# Side-chain replacements in a minibinder against NATD1

The surface covered by this binder on protein NATD1, from Obtectomera, comprised a helical patch of aromatic and charged side chains, a loop rich in glutamine and glycine, and the end of the modelled chain. The binder was a helical miniprotein of 86 residues. All structures and effects on binding described here were predicted by computation, not measured.

Target sequence: MSGMLTRARAFSTEALKVVNNVAKQQFAVSIKGEDAVISYEKKGKGITLIHTNVPQAFQGKGVGKLLAQYAFDHALENRLNVICKCHFLAKFYEDNINKYKVLNVKLELE

Starting binder: MLTRADRRNVRRAFIQFIDPADFESPARFLARHWARKHRLSERLVLRMIREAHRRASRVAPRDPWRRAQLMAEIFIRLLDRAVRAQ

Backbone model:
């Protein structure tokens, strides 16, 4: 049911879908032709979360949290060890530790 | 004295946190991180972040992107001064 998109004048993340673009090594959601992404590097059972980029037009609207949830859920589902180099994702992890405490996460923040 | 890498990382971090509506929780998280990194008190660093937020919010009250950029530049100056005073 796509009726919410036709009637809404306010932005909503409910219809947005994050996909894993393996070729680009990005978790991505496309919004009106622009991509919000988490860039990663995957090697065996490890994944390094490098940085998060949300286009300016979509900042402050919950898109970053949507991406973060997808990324950590992906790691949980695939039993990946995580290296996190992004401050935003590190805070998301800490804020949601009850869900993600089983993950082996190393924070390599600068 | 802050390195070029330190300054870049501050700018990147503040841009990443534009997305949350609540700035206070990110500010406490970042203050803990940078206080540890630069051997400063967490309370001092949090005060600097809050000051940067207040000043940036007066200049760009409805532009989260510009506000984050201004916050980063203001905070970099405050942090660099505090680091040099050690």
């Amino acid at each position: 049911m796509s009726g919410m998109l036709t009637r809404a004048r306010a932005f909503s993340t409910e219809a947005l879908k994050v996909v894993n673009n393996v070729a680009k090594q990005q978790f991505a959601v496309s919004i009106k032709g622009e991509d919000a992404v988490i860039s990663y590097e995957k090697k065996g059972k490890g994944i390094t979360l490098i940085h998060t980029n949300v286009p300016q037009a979509f900042q402050g609207k919950g898109v970053g949290k949507l991406l973060a949830q997808y990324a950590f859920d992906h790691a949980l589902e695939n039993r990946l060890n995580v290296i996190c180099k992004c401050h935003f994702l590190a805070k998301f992890y800490e804020d949601n530790i009850n869900k993600y405490k089983v993950l082996n996460v190393k924070l390599e923040l600068e | 004295m802050l390195t070029r890498a330190d300054r870049r990382n501050v700018r990147r971090a503040f841009i990443q946190f534009i997305d949350p509506a609540d700035f206070e929780s990110p500010a406490r998280f970042l203050a803990r991180h940078w206080a540890r990194k630069h051997r400063l008190s967490e309370r001092l660093v949090l005060r600097m972040i809050r000051e940067a937020h207040r000043r940036a919010s007066r200049v760009a009250p409805r532009d989260p992107w510009r506000r984050a950029q201004l916050m980063a530049e203001i905070f970099i100056r405050l942090l660099d001064r505090a680091v040099r005073a050690q």

At the outset, binder helices 1 and 2 met the helical patch at target H87, F88, A90, K91 and E94. Binder I18, D19 and W65 lay along the target loop around Q59. Each round made replacements in the current lead, initially this starting binder.

## Round 1: S to A at position 25, F to Y at 29, R to Q at 32

In binder helix 2, S25 hydrogen-bonded to target K91, F29 rested on target H87, A90, K91 and E94, and R32 formed a salt bridge with that same E94. The variant ranked far worse. It could not be placed reliably on the target, and no single replacement could be blamed.

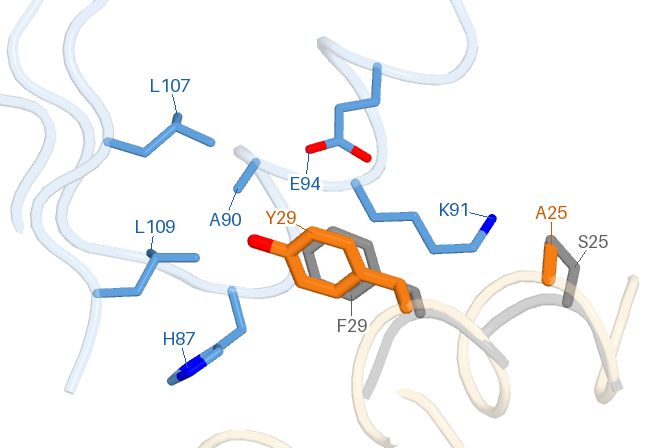
F to Y at position 29 and S to A at 25, overlaid on the earlier pose near target H87, K91 and E94, with old side chains gray, new ones orange and target residues blue. These views use one predicted model apiece and draw its polar contacts as dashes; the text follows the consensus of the predictions, so the two can differ.

## Round 2: F to Y at position 17, F to E at 29

Binder F17, in helix 1, lay against target H87, F88 and K91, sharing the helical patch with binder F29. Predicted affinity was much lower, and no dependable binding geometry emerged. Burying a hydroxyl or a carboxylate where plain phenyl rings had been may have been costly.

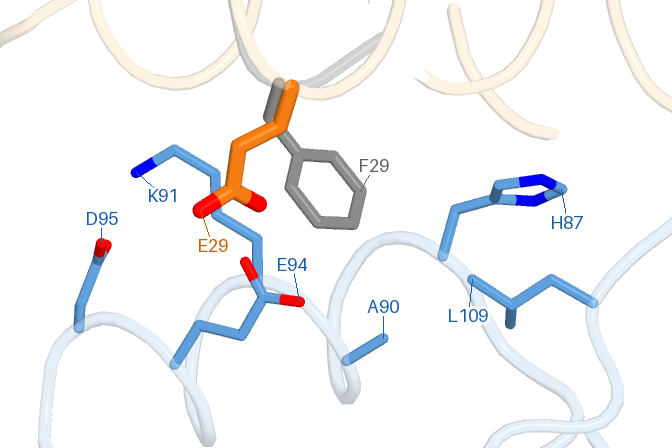
F to E at position 29, overlaid on the earlier pose beside target H87, A90, K91 and E94.

## Round 3: I to L at position 18, D to Q at 19, R to M at 32

In the binder's first loop, I18 touched target Q59, while D19 hydrogen-bonded to the backbone of target G60, K61, G62 and G64. Binder R32 paired with target E94. The calculation strongly disfavored this combination and left its placement uncertain. A short carboxylate suits a cluster of backbone NH groups, so losing the aspartate was one plausible cause.

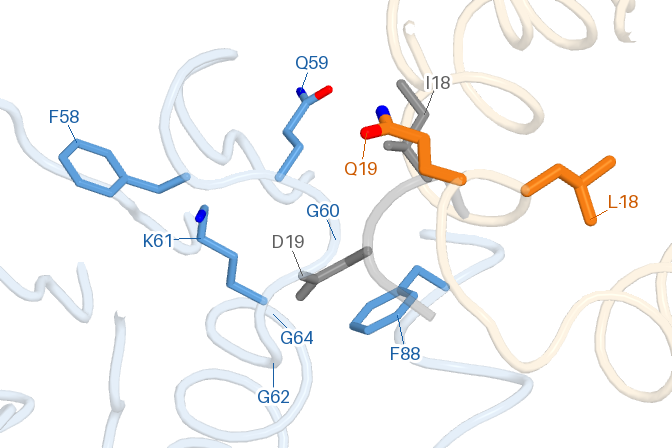
D to Q at position 19 and I to L at 18, overlaid on the earlier pose along target Q59 to G62.

## Round 4: I to A at position 18, R to Q at 32

Binder I18 leaned on target Q59, and binder R32 supplied the salt bridge to target E94. This pair ranked better and became the current lead. The new A18 only grazed target Q59, and Q32 found no lasting partner. The contacts did not explain the gain, but the salt bridge was evidently dispensable.

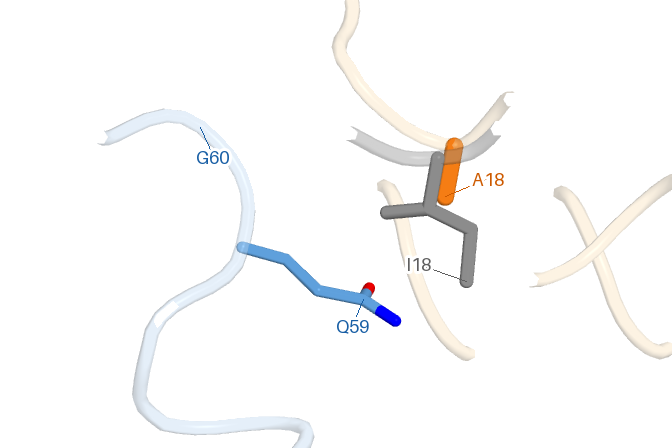
I to A at position 18, beside target Q59 and G60.

## Round 5: F to W at position 17, F to Y at 29

Both binder phenylalanines contacted target H87 and K91. With the two enlarged, computed binding went down sharply. The model gave no trustworthy arrangement, suggesting that aromatic character alone was insufficient and that size or polarity mattered at one or both positions.

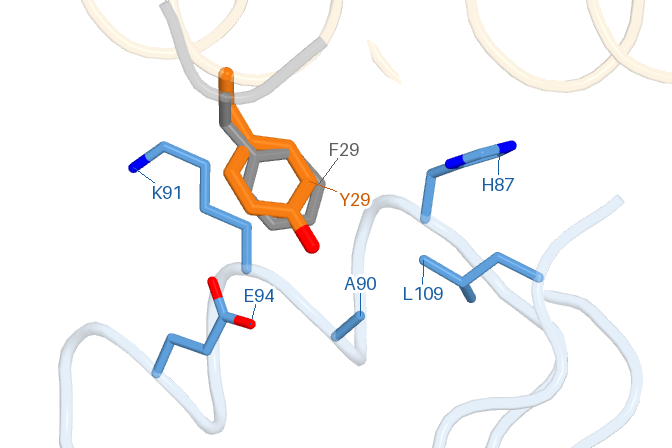
F to Y at position 29, with target H87, A90, K91 and E94.

## Round 6: L to R at position 46, W to T at 65

Binder L46, in helix 3, had no persistent target contact, whereas W65, in helix 4, covered target Q56 and Q59. The replacements were predicted to destabilize the complex greatly. The new T65 still touched target Q56 and hydrogen-bonded to Q59, while binder N9 left target E110. Threonine may have offered too little surface, or arginine may have disturbed the binder's own fold.

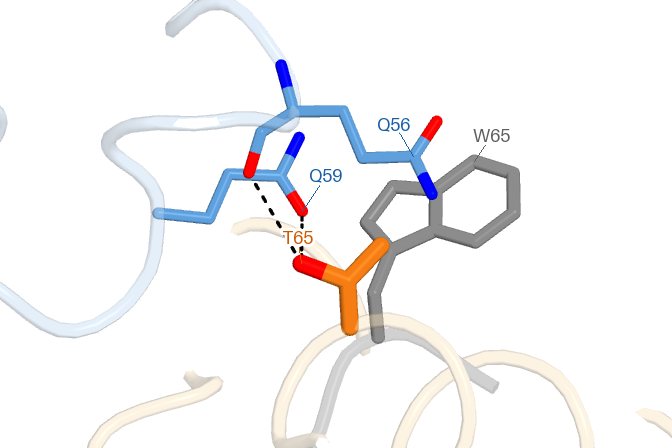
W to T at position 65, against target Q56 and Q59.

## Round 7: Q to E at position 16

In the current lead, binder Q16 of helix 1 hydrogen-bonded to the backbone of target T52 and touched F88. Predicted affinity was higher with glutamate, which was carried forward.

The new E16 hydrogen-bonded to target H51 and the backbone of H87 and F88, and nestled against H51, T52, C86 and F88. Elsewhere, binder D19 engaged target Q59 and G60, and binder D63 bonded to target Q56. Glutamate resembles glutamine in size, so charge probably made the difference: exposed NH groups at the start of a helix are good partners for a carboxylate.

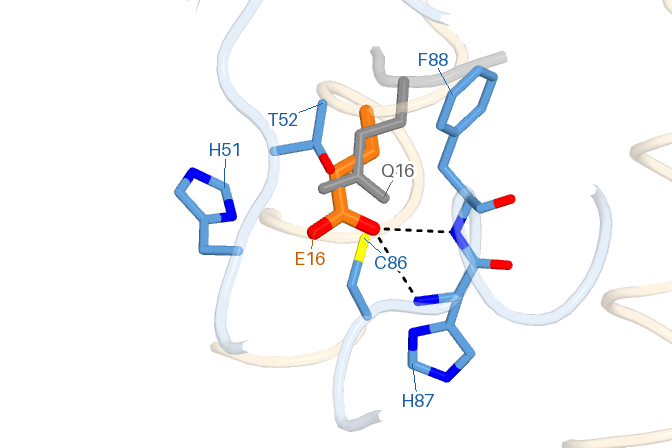
Q to E at position 16, among target H51, T52, C86, H87 and F88.

## Round 8: P to D at position 26, H to Y at 33, W to L at 65

Binder P26 touched target K91, and binder H33 contacted target H87 and L109, hydrogen-bonding to H87 and the E110 backbone. Binder W65 now spanned target V54, P55, Q56 and Q59 and bonded to the V54 backbone. The variant ranked far worse.

Although D26 formed a salt bridge with target K91 and Y33 bonded to the backbone of target L109 and E110, L65 retained only target Q56. Binder E16 and D19 also lost bonds to the target backbone. These losses, or removing a rigid proline, may have outweighed the gains.

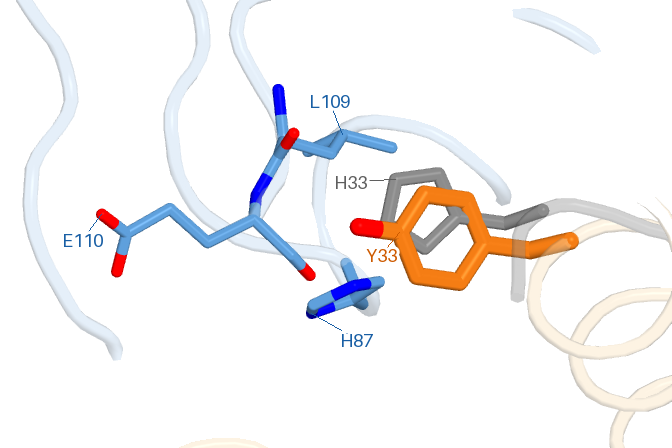
H to Y at position 33, near target H87, L109 and E110.

## Round 9: N to E at position 9, P to S at 20, H to Y at 33

Binder N9, in helix 1, touched target E110, the loop residue P20 had no regular partner, and H33 bridged target H87 and the chain end. Computed binding went up markedly, and all three replacements entered the current lead.

The new E9 hydrogen-bonded to target H87, Y33 lay on target H87 and L109 and bonded to the L109 backbone, and S20 brushed target F88. Binder R12 and E16 lost contact with target H51. Glutamate may have taken over the bond to H87 while tyrosine supplied a broader ring, although the contributions were not separated.

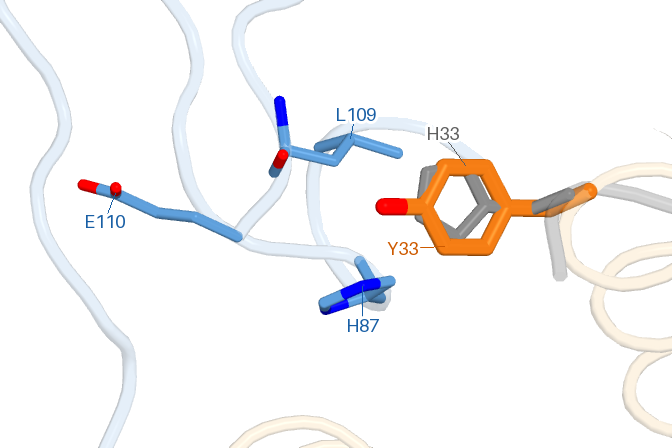
H to Y at position 33, with target H87, L109 and E110.

## Round 10: E to M at position 9, F to Y at 17, R to K at 62

Binder E9 and F17 both engaged target H87, while the binder's loop residue R62 made no sustained contact. The set was heavily disfavored by the calculation, with no reliable docked structure. As in round 2, a hydroxyl at position 17 was a suspect, but so was the lost hydrogen bond at position 9.

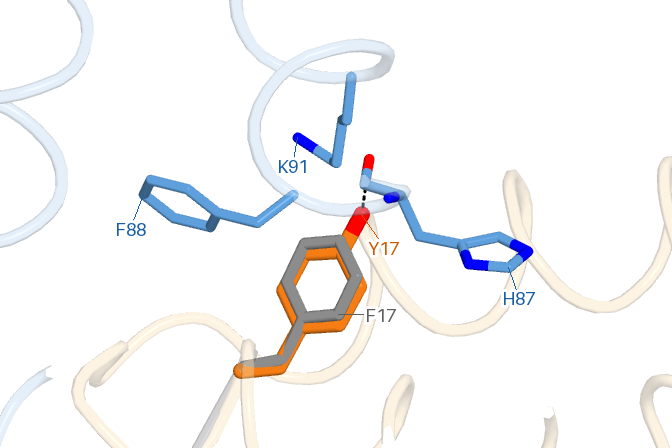
F to Y at position 17, beside target H87, F88 and K91.

## Round 11: F to W at position 17

Binder F17 sat among target H87, F88 and K91. Tryptophan alone made predicted affinity much lower. It kept target F88 and K91 but lost H87; binder F29 also lost H87, and binder P26 parted from K91. The larger ring probably pushed its neighbors out of a close fit.

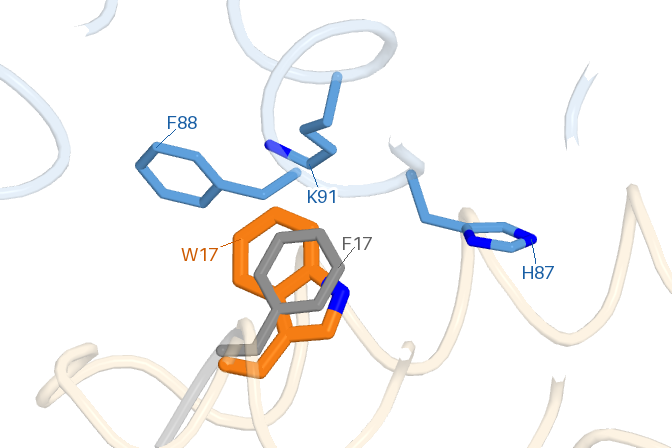
F to W at position 17, among target H87, F88 and K91.

## Round 12: E to D at position 9, F to M at 29, Y to Q at 33

Binder E9, F29 and Y33 all bordered target H87. Replacing them was predicted to destabilize the complex severely, and the binder's position became uncertain. Shortening the acid and removing both rings plausibly dismantled the enclosure around that histidine.

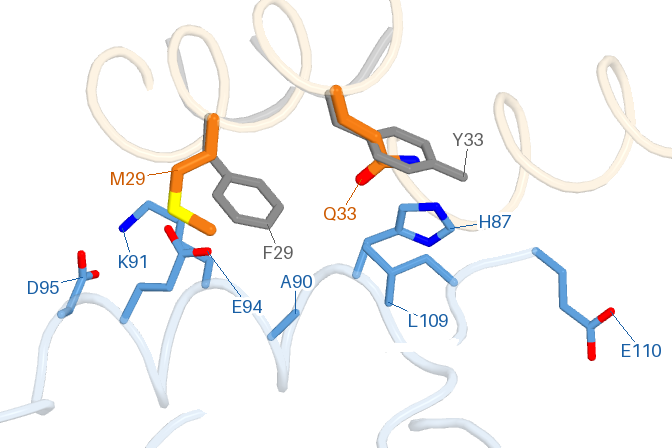
F to M at position 29 and Y to Q at 33, overlaid on the earlier pose near target H87, K91 and L109.

## Round 13: S to D at position 25, W to E at 65

Binder S25 hydrogen-bonded to target K91, and binder W65 lay across the target loop from V54 to Q59. Computed binding fell steeply. The new D25 scarcely reached target K91 despite their opposite charges, and E65 only skimmed target Q56. Glutamate lacks both the flat face and the NH donor of tryptophan, which likely contributed.

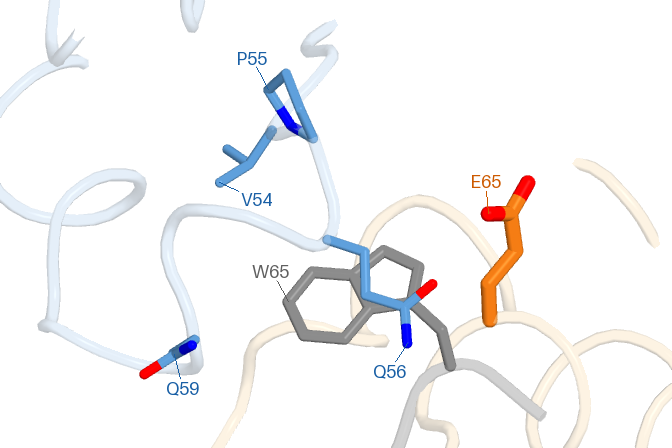
W to E at position 65, by target V54, P55, Q56 and Q59.

## Round 14: E to Q at position 9, E to D at 16, D to E at 63

Hydrogen bonds joined binder E9 to target H87, binder E16 to the backbone of target H87 and F88, and the binder's loop residue D63 to target Q56. These conservative replacements ranked far worse.

The new Q9 bonded to the target L109 backbone instead, D16 held only the target H87 backbone, and E63 had no stable partner. Binder F29 and Y33 also slipped off target H87. Side-chain reach appeared to matter along with charge.

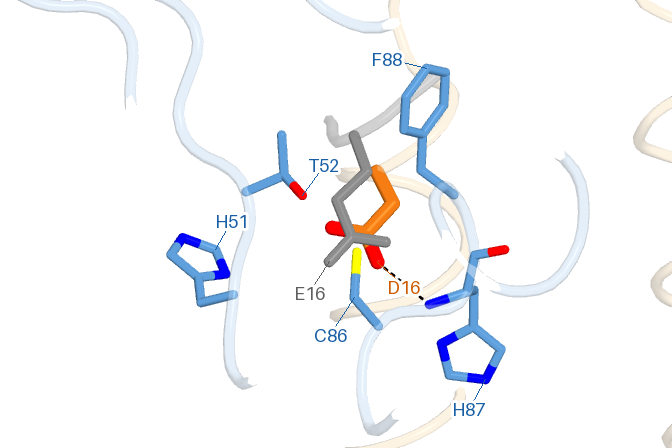
E to D at position 16, near target C86, H87 and F88.

## Round 15: E to Y at position 9, R to K at 12, W to Y at 65

In binder helix 1, E9 bonded to target H87 and R12 grazed target E110; binder W65 held the target V54 backbone. The calculation strongly disfavored the variant. Although K12 gained bonds to the backbone of target I50 and K85, Y9 lost target H87, Y65 kept only target Q59, and binder E16 left target F88. The new bonds apparently could not compensate.

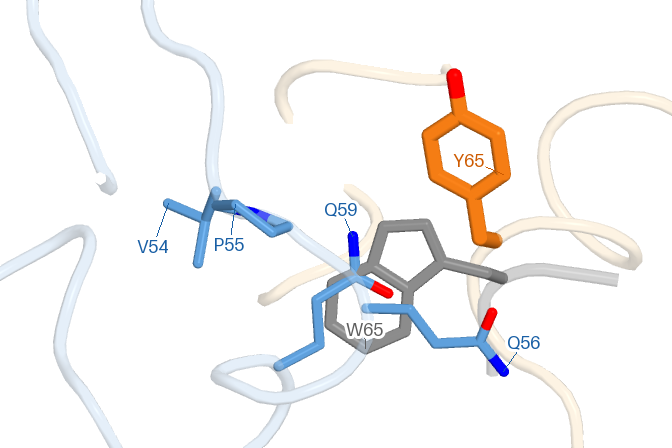
W to Y at position 65, with target V54, P55, Q56 and Q59.

## Round 16: F to S at position 17

The ring of binder F17 contacted target H87, F88 and K91. With serine, predicted affinity was far lower, and no convincing complex was obtained. A small polar side chain presumably left unfilled the space that tryptophan had seemed to crowd.

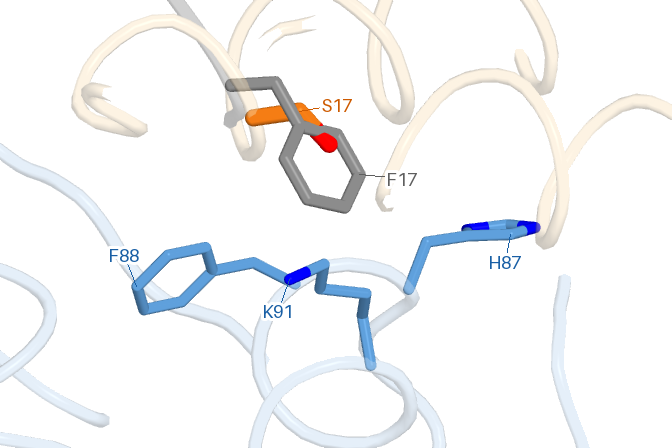
F to S at position 17, near target H87, F88 and K91.

## Round 17: P to A at position 64

Binder P64, at the start of helix 4, rested on target Q59. The alanine variant ranked worse. A64 hardly met that glutamine, and neighboring binder W65 lost its bond to the target V54 backbone. Proline's rigidity may have helped to orient the tryptophan.

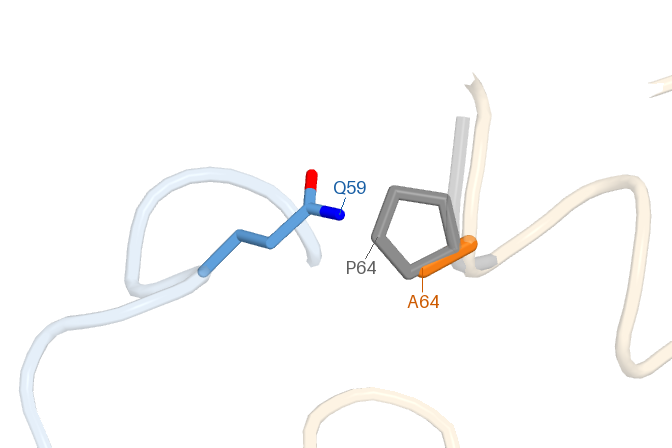
P to A at position 64, beside target Q59.

## Round 18: E to I at position 16, D to M at 19, Y to N at 33

Each binder residue held target backbone: E16 at H87 and F88, D19 at G60, and Y33 at L109. Computed binding dropped greatly, and the model settled on no credible placement. Isoleucine and methionine cannot reproduce a carboxylate's hydrogen bonds, a likely cause alongside the loss of the tyrosine ring.

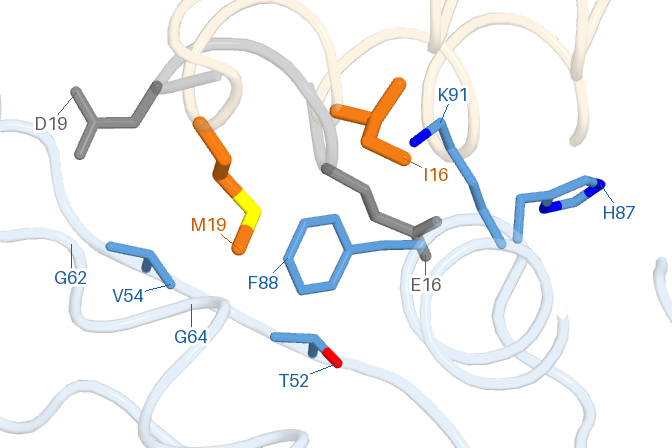
E to I at position 16 and D to M at 19, overlaid on the earlier pose near target T52, G62, H87 and F88.

## The final design and the target's preferences

The lead from round 9 was the best overall and ranked far better than the start. It carried N to E at position 9, Q to E at 16, I to A at 18, P to S at 20, R to Q at 32 and H to Y at 33.

Final binder: MLTRADRREVRRAFIEFADSADFESPARFLAQYWARKHRLSERLVLRMIREAHRRASRVAPRDPWRRAQLMAEIFIRLLDRAVRAQ

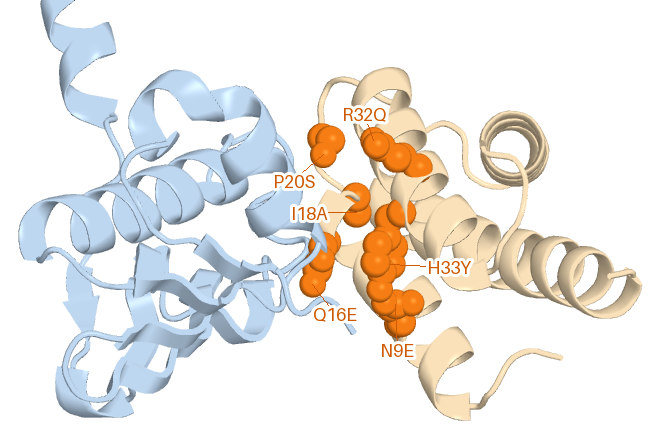
The whole final complex, with the target pale blue, the binder pale orange and side chains differing from the start as orange spheres.

The predictions favored a closely fitted cover over target H87, F88 and K91. Phenylalanine at binder position 17 had the most direct support, since tryptophan and serine were each strongly disfavored alone. Binder A13, F29 and L30 added nonpolar packing around target H87, with binder E9 and Y33, favored as part of a group, supplying hydrogen bonds. Glutamate at position 16 was favored on its own, probably because its charge reached the backbone at the start of the target helix.

Along the target loop, the favored designs kept binder D19 and D63 as short hydrogen-bond acceptors, P64 as a rigid support, and W65 as a broad ring bonded to the target V54 backbone. Of these, only the proline was tested alone. The predictions argued against resizing or adding polarity to the phenylalanines, shrinking the tryptophan, or changing the reach of the acids. They tolerated losing the salt bridge to target E94, and favored keeping close aromatic packing and backbone hydrogen bonds over trading them for new charge pairs.